Engineer: The target is Mini-ribonuclease 3 from Abyssicoccus albus: MNEYNILTLAFMGDSVYDLYVRHHVIKSLKAKPNALQREATIYVSAKSQSKTAQYLIDSNFLNEDELDIFKRGKNAKIHSKAKNASVMDYRMSTGFEAVLGSLYMSHQIERLEQIVIHSIEYVEQEVK

The starting minibinder is: MKSYSNKDIDELVNLVLDGGDDDDKLIEFAKKILKKIKKEDLDDFIYMFVSKLYEIVIKRGISKEEIKHKLALVLAVYYIEIKKKEAQ

Structure prediction before any mutation:
């Protein structure tokens, strides 16, 4: 596998996750089109991604390679901070996104979708 | 020898940044560029494209929220093109 910049992978993963979440919200009838952004934010915010990432780690859902990528993303230099998010939430969300971007670039789409589905399920259990 | 140039990268980056809200135009342009690129060069191309886009987004202070949708469309076209070339 080529050496890829971890922040580039996170940038890619951010867009990928956003797409999956928006598709899920529409398909599950959780939001009409005019509320889509508000409902998607429940999943894609740095704070939500941070909690989700912590859950995936604590439940041993991520394998060794994915954990390594997560740590690289979490420890990368911060260029900007999401509104209403702590520095740690932003670092955790960057790690989460880096895992997704890495799986996407390595064509591990089935594994990517496993992580996304599990992440969505976790978020929905937490916000009931 | 690569089957794409820096000009191809720059054209796609500029369309994402400056192309307005016409998603169909973006999709068709991405298809045009990605179709001509050999299978073995596609991963390198998409990585270089995303890397260049990210660099500009950071340098200009552009909101990632403004770009996420357009990037996702390009990534979707890339995935479709990879699958087409794998079937050949």
């Amino acid at each position: 596998m080529n050496e890829y910049n971890i922040l580039t992978l996170a940038f890619m993963g951010d867009s990928v996750y956003d797409l999956y979440v928006r598709h899920h919200v529409i398909k599950s009838l959780k939001a009409k089109p005019n509320a889509l952004q508000r409902e998607a934010t429940i999943y894609v915010s740095a704070k939500s991604q941070s909690k989700t990432a912590q859950y995936l780690i604590d439940s041993n859902f991520l394998n060794e390679d994915e954990l390594d990528i997560f740590k690289r993303g979490k420890n990368a230099k911060i260029h900007s901070k999401a509104k209403n998010a702590s520095v740690m939430d932003y670092r955790m969300s960057t790690g989460f996104e880096a895992v997704l971007g890495s799986l996407y670039m390595s064509h591990q789409i089935e594994r990517l979708e496993q992580i996304v589905i599990h992440s969505i399920e976790y978020v929905e259990q937490e916000v009931k | 020898m690569k089957s794409y140039s820096n000009k191809d990268i720059d054209e796609l980056v500029n369309l994402v940044l400056d192309g307005g809200d016409d998603d169909d135009k973006l999709i068709e342009f991405a298809k045009k560029i990605l179709k001509k690129i050999k299978k073995e060069d596609l991963d390198d191309f998409i990585y270089m494209f995303v890397s260049k886009l990210y660099e500009i987004v950071i340098k200009r202070g552009i909101s990632k929220e403004e770009i996420k949708h357009k990037l996702a469309l390009v990534l979707a076209v890339y995935y479709i093109e990879i699958k087409k070339k794998e079937a050949q």

Analyst: All structures and outcomes here are computed predictions, untested by experiment.

Engineer: Is V50W+I67L predicted to bind better, worse or the same as the starting design?

Analyst: Far worse, so we keep the start. Binder Val50, on helix 3, fits against the target's Thr8, Phe11 and Met12, while Ile67, on helix 4, only grazes Phe11. The variant cannot be placed reliably. Tryptophan may be too bulky, though the two mutations aren't separated.

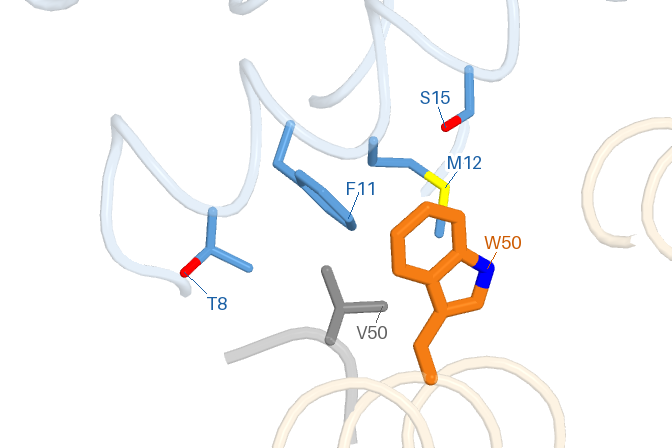
V50W near target Thr8, Phe11, Met12 and Ser15, with the old side chain gray, the new orange and target residues blue. Here and below, any dashes link polar atoms that lie close in one sampled model; a bond that most other predictions lack is treated as absent in the text.

Engineer: Is Y54W+L71V+A72F expected to increase affinity?

Analyst: No, a large decrease is expected. Tyr54 on helix 3 touches target Leu7 and Phe11, but tryptophan keeps only Phe11. On helix 4, Val71 retains leucine's partners, while Phe72 keeps target Leu19 and loses Ser15. The larger rings may disturb the fit.

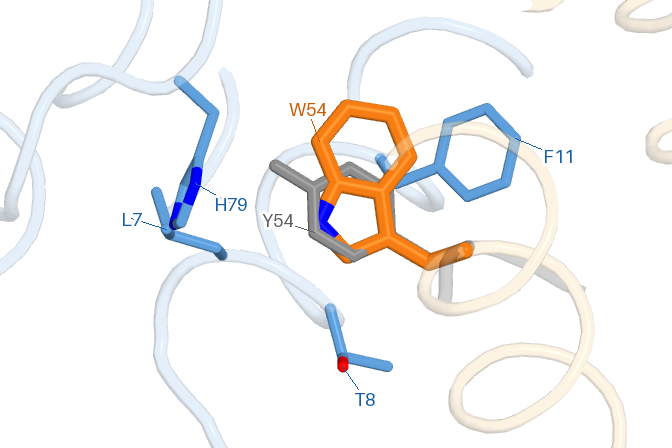
Y54W with target Leu7, Thr8, Phe11 and His79.

Engineer: Does K68P bind more tightly in the model?

Analyst: No, predicted binding is weaker. Lys68 forms salt bridges with the target's Asp14 and Asp18. Proline keeps only a backbone hydrogen bond to target Ser15, and probably strains helix 4 too.

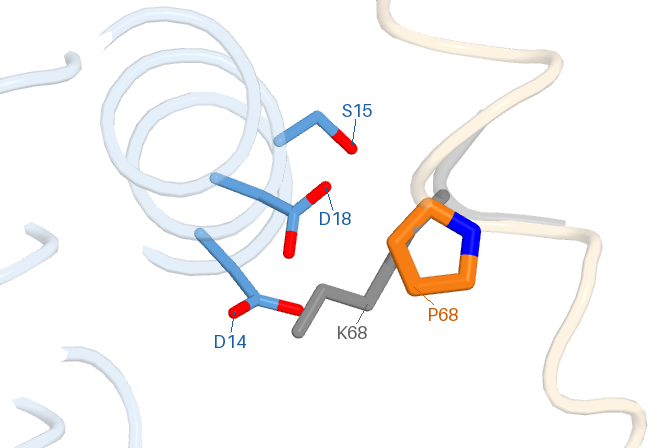
K68P with target Asp14, Ser15 and Asp18.

Engineer: How does V50M affect the computed favourability of binding?

Analyst: It goes down sharply. Methionine still touches target Phe11 and Met12 but loses Thr8, and binder Lys68 loses its bonds to Asp14 and Ser15. This single mutation suggests the site needs something compact, and being hydrophobic isn't enough.

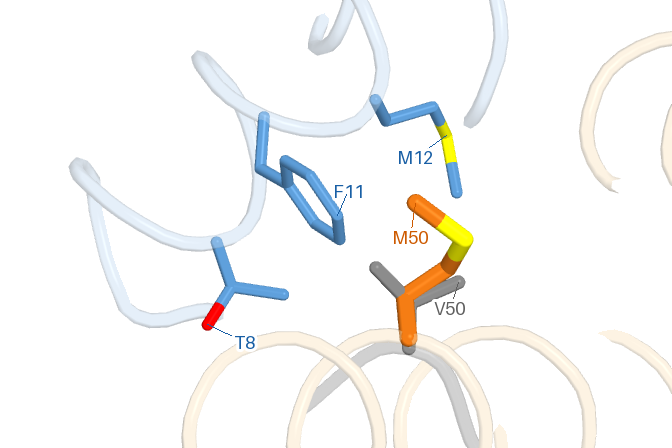
V50M with target Thr8, Phe11 and Met12.

Engineer: Would Y79R be predicted to mature affinity?

Analyst: Yes, and it gives us a new working design. Tyr79 on helix 4 rests only on target Ile109. Arginine keeps that contact, lies against Tyr104 and hydrogen-bonds to His107. Its long stem and polar tip probably suit this partly hydrophobic, partly polar patch.

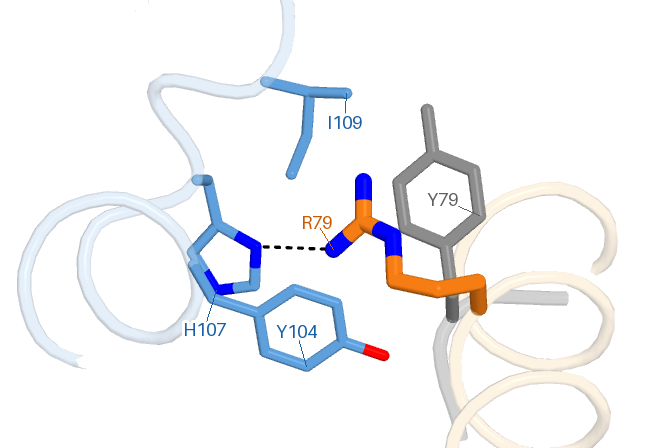
Y79R with target Tyr104, His107 and Ile109.

Engineer: How does S51T+L75A compare with the working design?

Analyst: Its predicted binding is far worse. Ser51 on helix 3 hardly reaches target Thr8, whereas threonine hydrogen-bonds to it. Ala75 on helix 4 keeps leucine's contacts with target Tyr104. The contacts don't explain the loss, although alanine may leave a cavity.

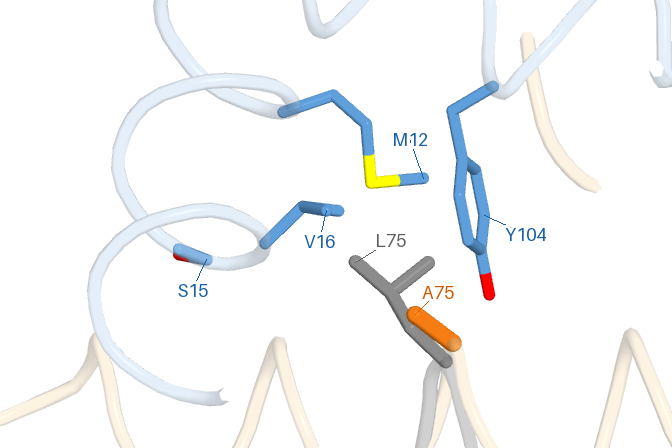
L75A with target Met12, Ser15, Val16 and Tyr104.

Engineer: Should we expect higher affinity from I58T+K68I?

Analyst: No, little change is expected, and neither is kept. Thr58 drops a marginal contact with target His79. Ile68 gives up the Asp14 salt bridge but lies against target Phe11, Asp14, Ser15 and Asp18. Packing may compensate for the lost charge.

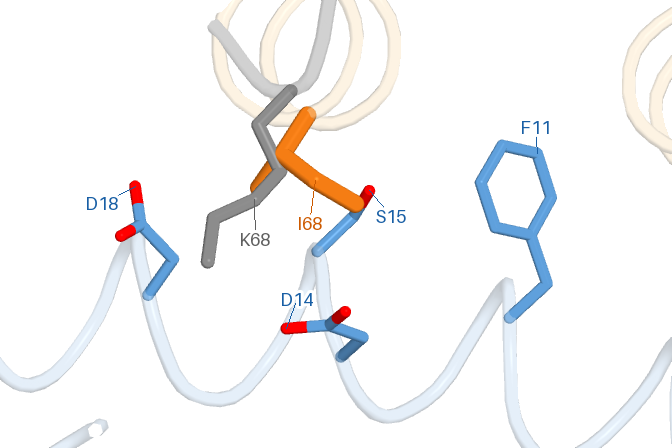
K68I with target Phe11, Asp14, Ser15 and Asp18.

Engineer: Is S51N+A76I modelled to bind more tightly?

Analyst: Yes, it is modelled as tighter, and both join the working design. Asn51 hydrogen-bonds to and rests against target Thr8, which serine only brushed. On helix 4, Ala76 skimmed target Tyr104, while isoleucine reaches hydrophobic Leu19. Either or both could supply the gain.

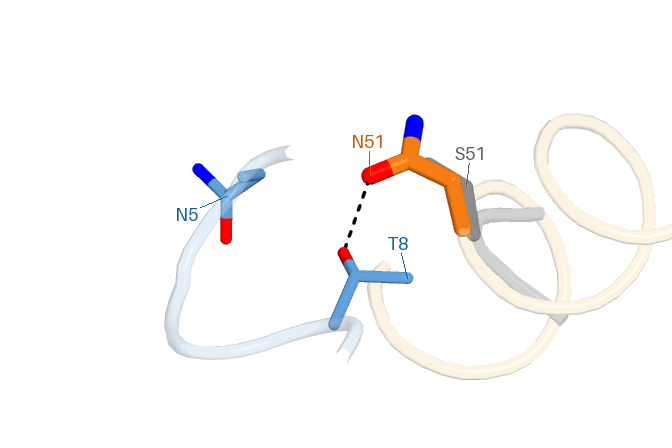
S51N with target Asn5 and Thr8.

Engineer: What does L53K+L71I+L75M do to the predicted favourability of binding?

Analyst: It falls steeply. Binder Leu53 and Leu71 both contact target Phe11, and Leu75 contacts Tyr104; the variant has no dependable bound structure. A charge beside Phe11 is a plausible culprit, but reshaping the other two leucines could also matter.

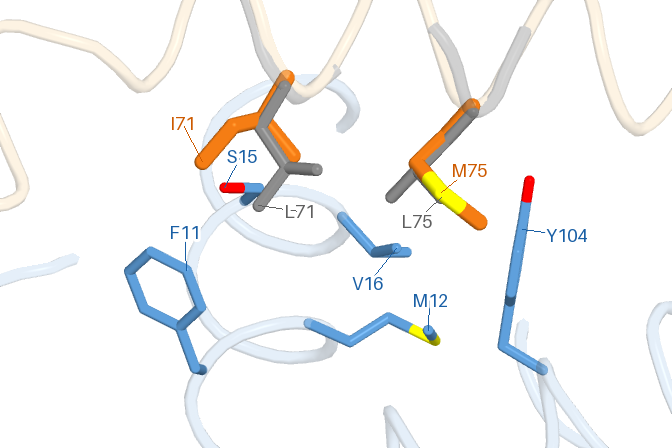
L75M and L71I, laid onto the earlier design's pose, with target Phe11, Met12, Ser15, Val16 and Tyr104.

Engineer: Would K68Y+I82Y count as affinity-maturing?

Analyst: No, it erodes predicted affinity. Tyr68 trades the salt bridges with target Asp14 and Asp18 for a hydrogen bond to Asp14 and broader packing. Tyr82 on helix 4 settles against target His107, which isoleucine scarcely met. Since Ile68 was tolerated, lost charge alone seems an incomplete explanation.

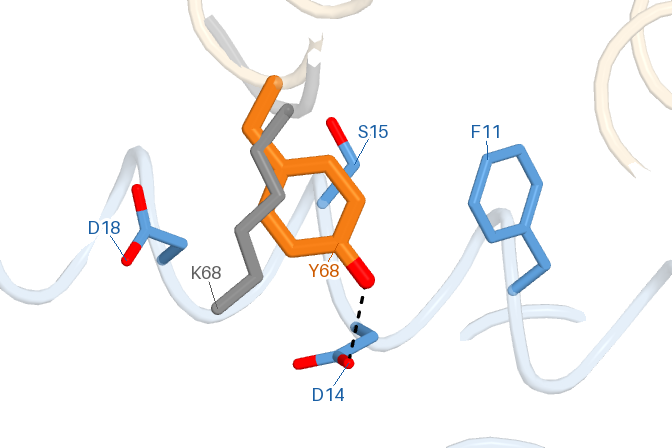
K68Y with target Phe11, Asp14, Ser15 and Asp18.

Engineer: Is N51L+Y54V+R79L better, worse or the same for binding?

Analyst: Far worse, by prediction. Leu51 loses the hydrogen bond to target Thr8, and Val54 no longer reaches Leu7. Leu79 keeps target Ile109 but loses arginine's hydrogen bonds to His107 and the Tyr104 backbone. These losses probably add up.

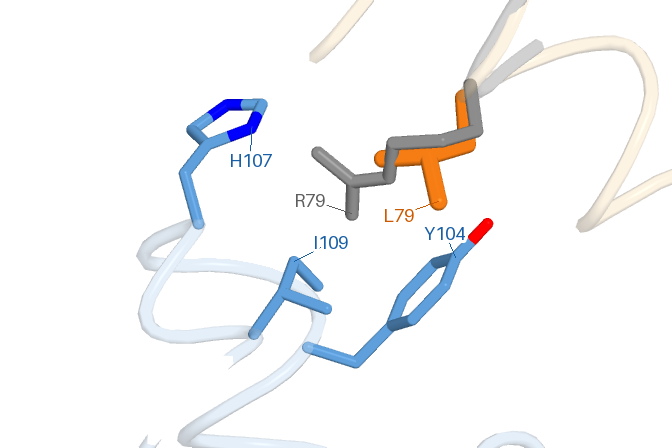
R79L with target Tyr104, His107 and Ile109.

Engineer: Is I67L+Y78Q expected to raise affinity?

Analyst: No, a decrease is expected. Ile67 now touches target Phe11, and leucine loses that contact. Gln78 on helix 4 stays against target Tyr104 and adds a hydrogen bond, which may not repay the loss of tyrosine's ring. Binder Ile46 also leaves target Met105.

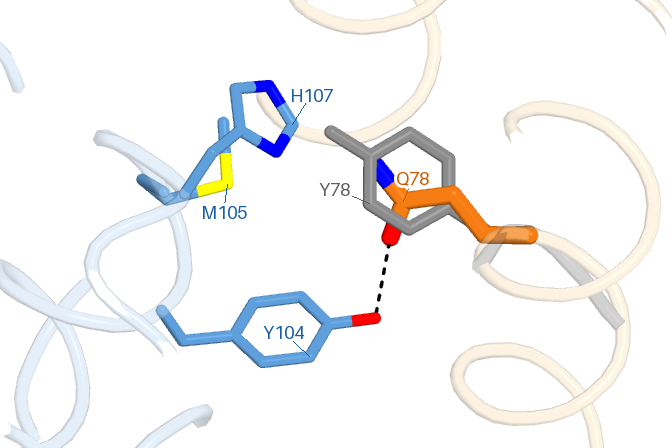
Y78Q with target Tyr104, Met105 and His107.

Engineer: Does E65S+L75Y+R79K bind more tightly?

Analyst: No, predicted binding is much weaker. Ser65 drops a faint contact with target Gln37, and Lys79 keeps arginine's hydrogen bonds but loses Ile109. Tyr75 adds target Met12, Ser15 and Val16 to Tyr104, yet those extra contacts may reflect crowding.

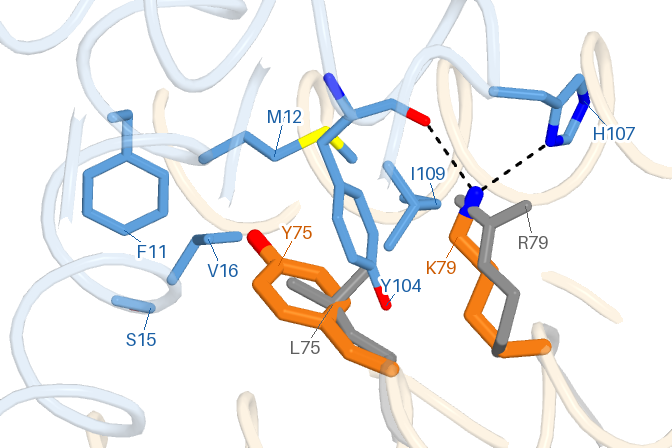
L75Y and R79K with target Phe11, Met12, Ser15, Val16, Tyr104, His107 and Ile109.

Engineer: How is the computed favourability affected by D43F+Y78Q?

Analyst: It drops a long way. Asp43 on helix 3 hydrogen-bonds to target His107; phenylalanine merely leans on His107 and Met105. Gln78 again bonds to target Tyr104, while binder Arg79 loses its His107 bond. That histidine seems to favor a polar partner, though Y78Q may share the blame.

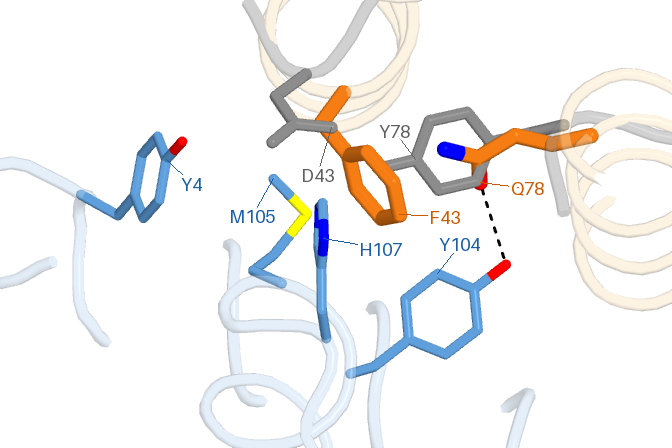
D43F and Y78Q with target Tyr4, Tyr104, Met105 and His107.

Engineer: Would Y54L+H69Q+Y78W be considered affinity-maturing?

Analyst: Yes, it matures predicted affinity, and all three enter the working design. Leu54 keeps both target Leu7 and Phe11, unlike tryptophan or valine. Gln69 on helix 4 meets target Arg22, where histidine had no lasting partner. Trp78's broader ring extends from target Tyr104 to Met105 and His107. The credit can't be divided among them.

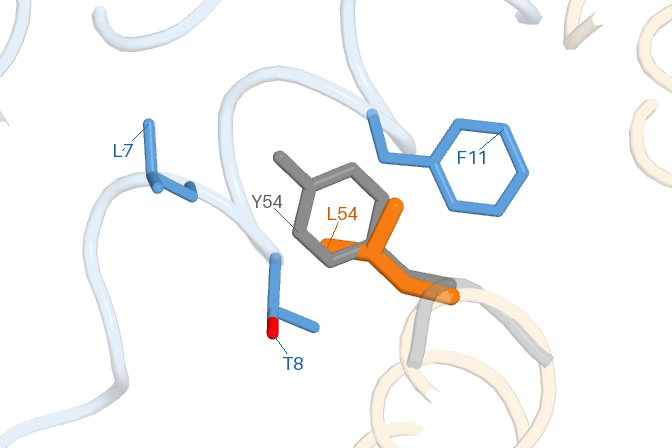
Y54L with target Leu7, Thr8 and Phe11.

Engineer: Is K68R better, worse or the same?

Analyst: About the same in the prediction, so lysine stays. Arginine keeps the salt bridge to target Asp14 and the backbone bond to Ser15, and still touches Asp18 without bridging to it. Either long, positive side chain seems to suit this acidic patch.

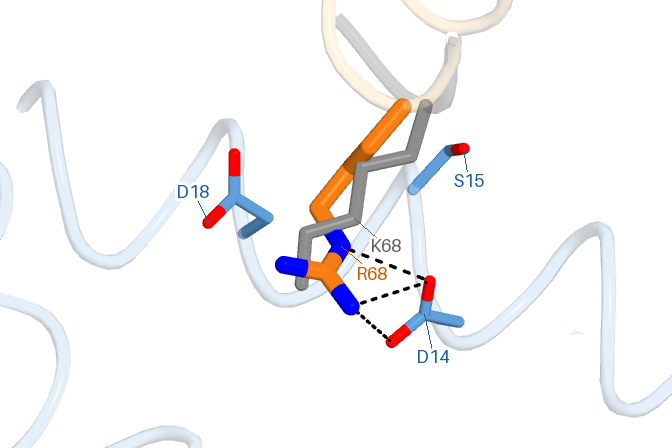
K68R with target Asp14, Ser15 and Asp18.

Engineer: Which design is best overall?

Analyst: The one carrying S51N+Y54L+H69Q+A76I+Y78W+Y79R. It is predicted to bind far better than the start, with a confidently modelled interface: MKSYSNKDIDELVNLVLDGGDDDDKLIEFAKKILKKIKKEDLDDFIYMFVNKLLEIVIKRGISKEEIKQKLALVLIVWRIEIKKKEAQ

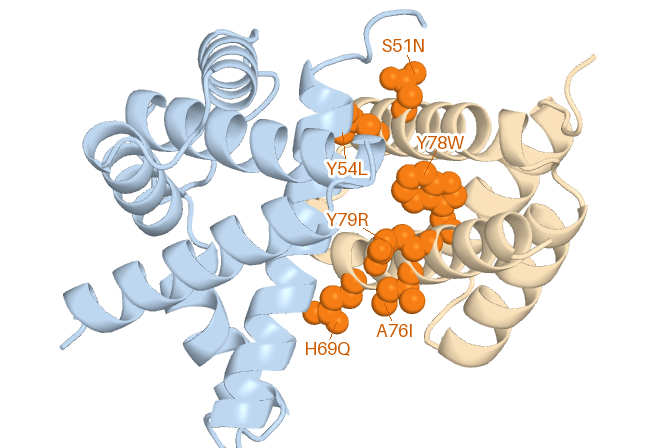
The final complex, with the target pale blue, the binder pale orange and side chains that differ from the start as orange spheres.

Engineer: What does this target want from a binder?

Analyst: The predictions favor closely fitted hydrophobic side chains on helices 3 and 4. Binder Val50, Leu53, Leu54, Ile67 and Leu71 gather around the target's Phe11. Leu75 meets target Met12 and Tyr104, Ala72 and Ile76 meet Leu19, and a large aromatic at binder position 78 covers Tyr104, Met105 and His107.

Around that core, they favor hydrogen bonds from binder Asn51 to target Thr8 and from Asp43 to His107, and arginine at 79 along target Tyr104 and Ile109. Binder position 68 suits lysine or arginine facing target Asp14 and Asp18, although its charge appears replaceable.

They argue against methionine at binder position 50 and proline at 68. Less certainly, because those mutations came with others, they disfavor tryptophan at 50 or 54, charge at 53, replacing Leu75, glutamine at 78 and hydrophobic replacements at 43, 51 or 79. Extra contacts alone don't ensure better predicted binding.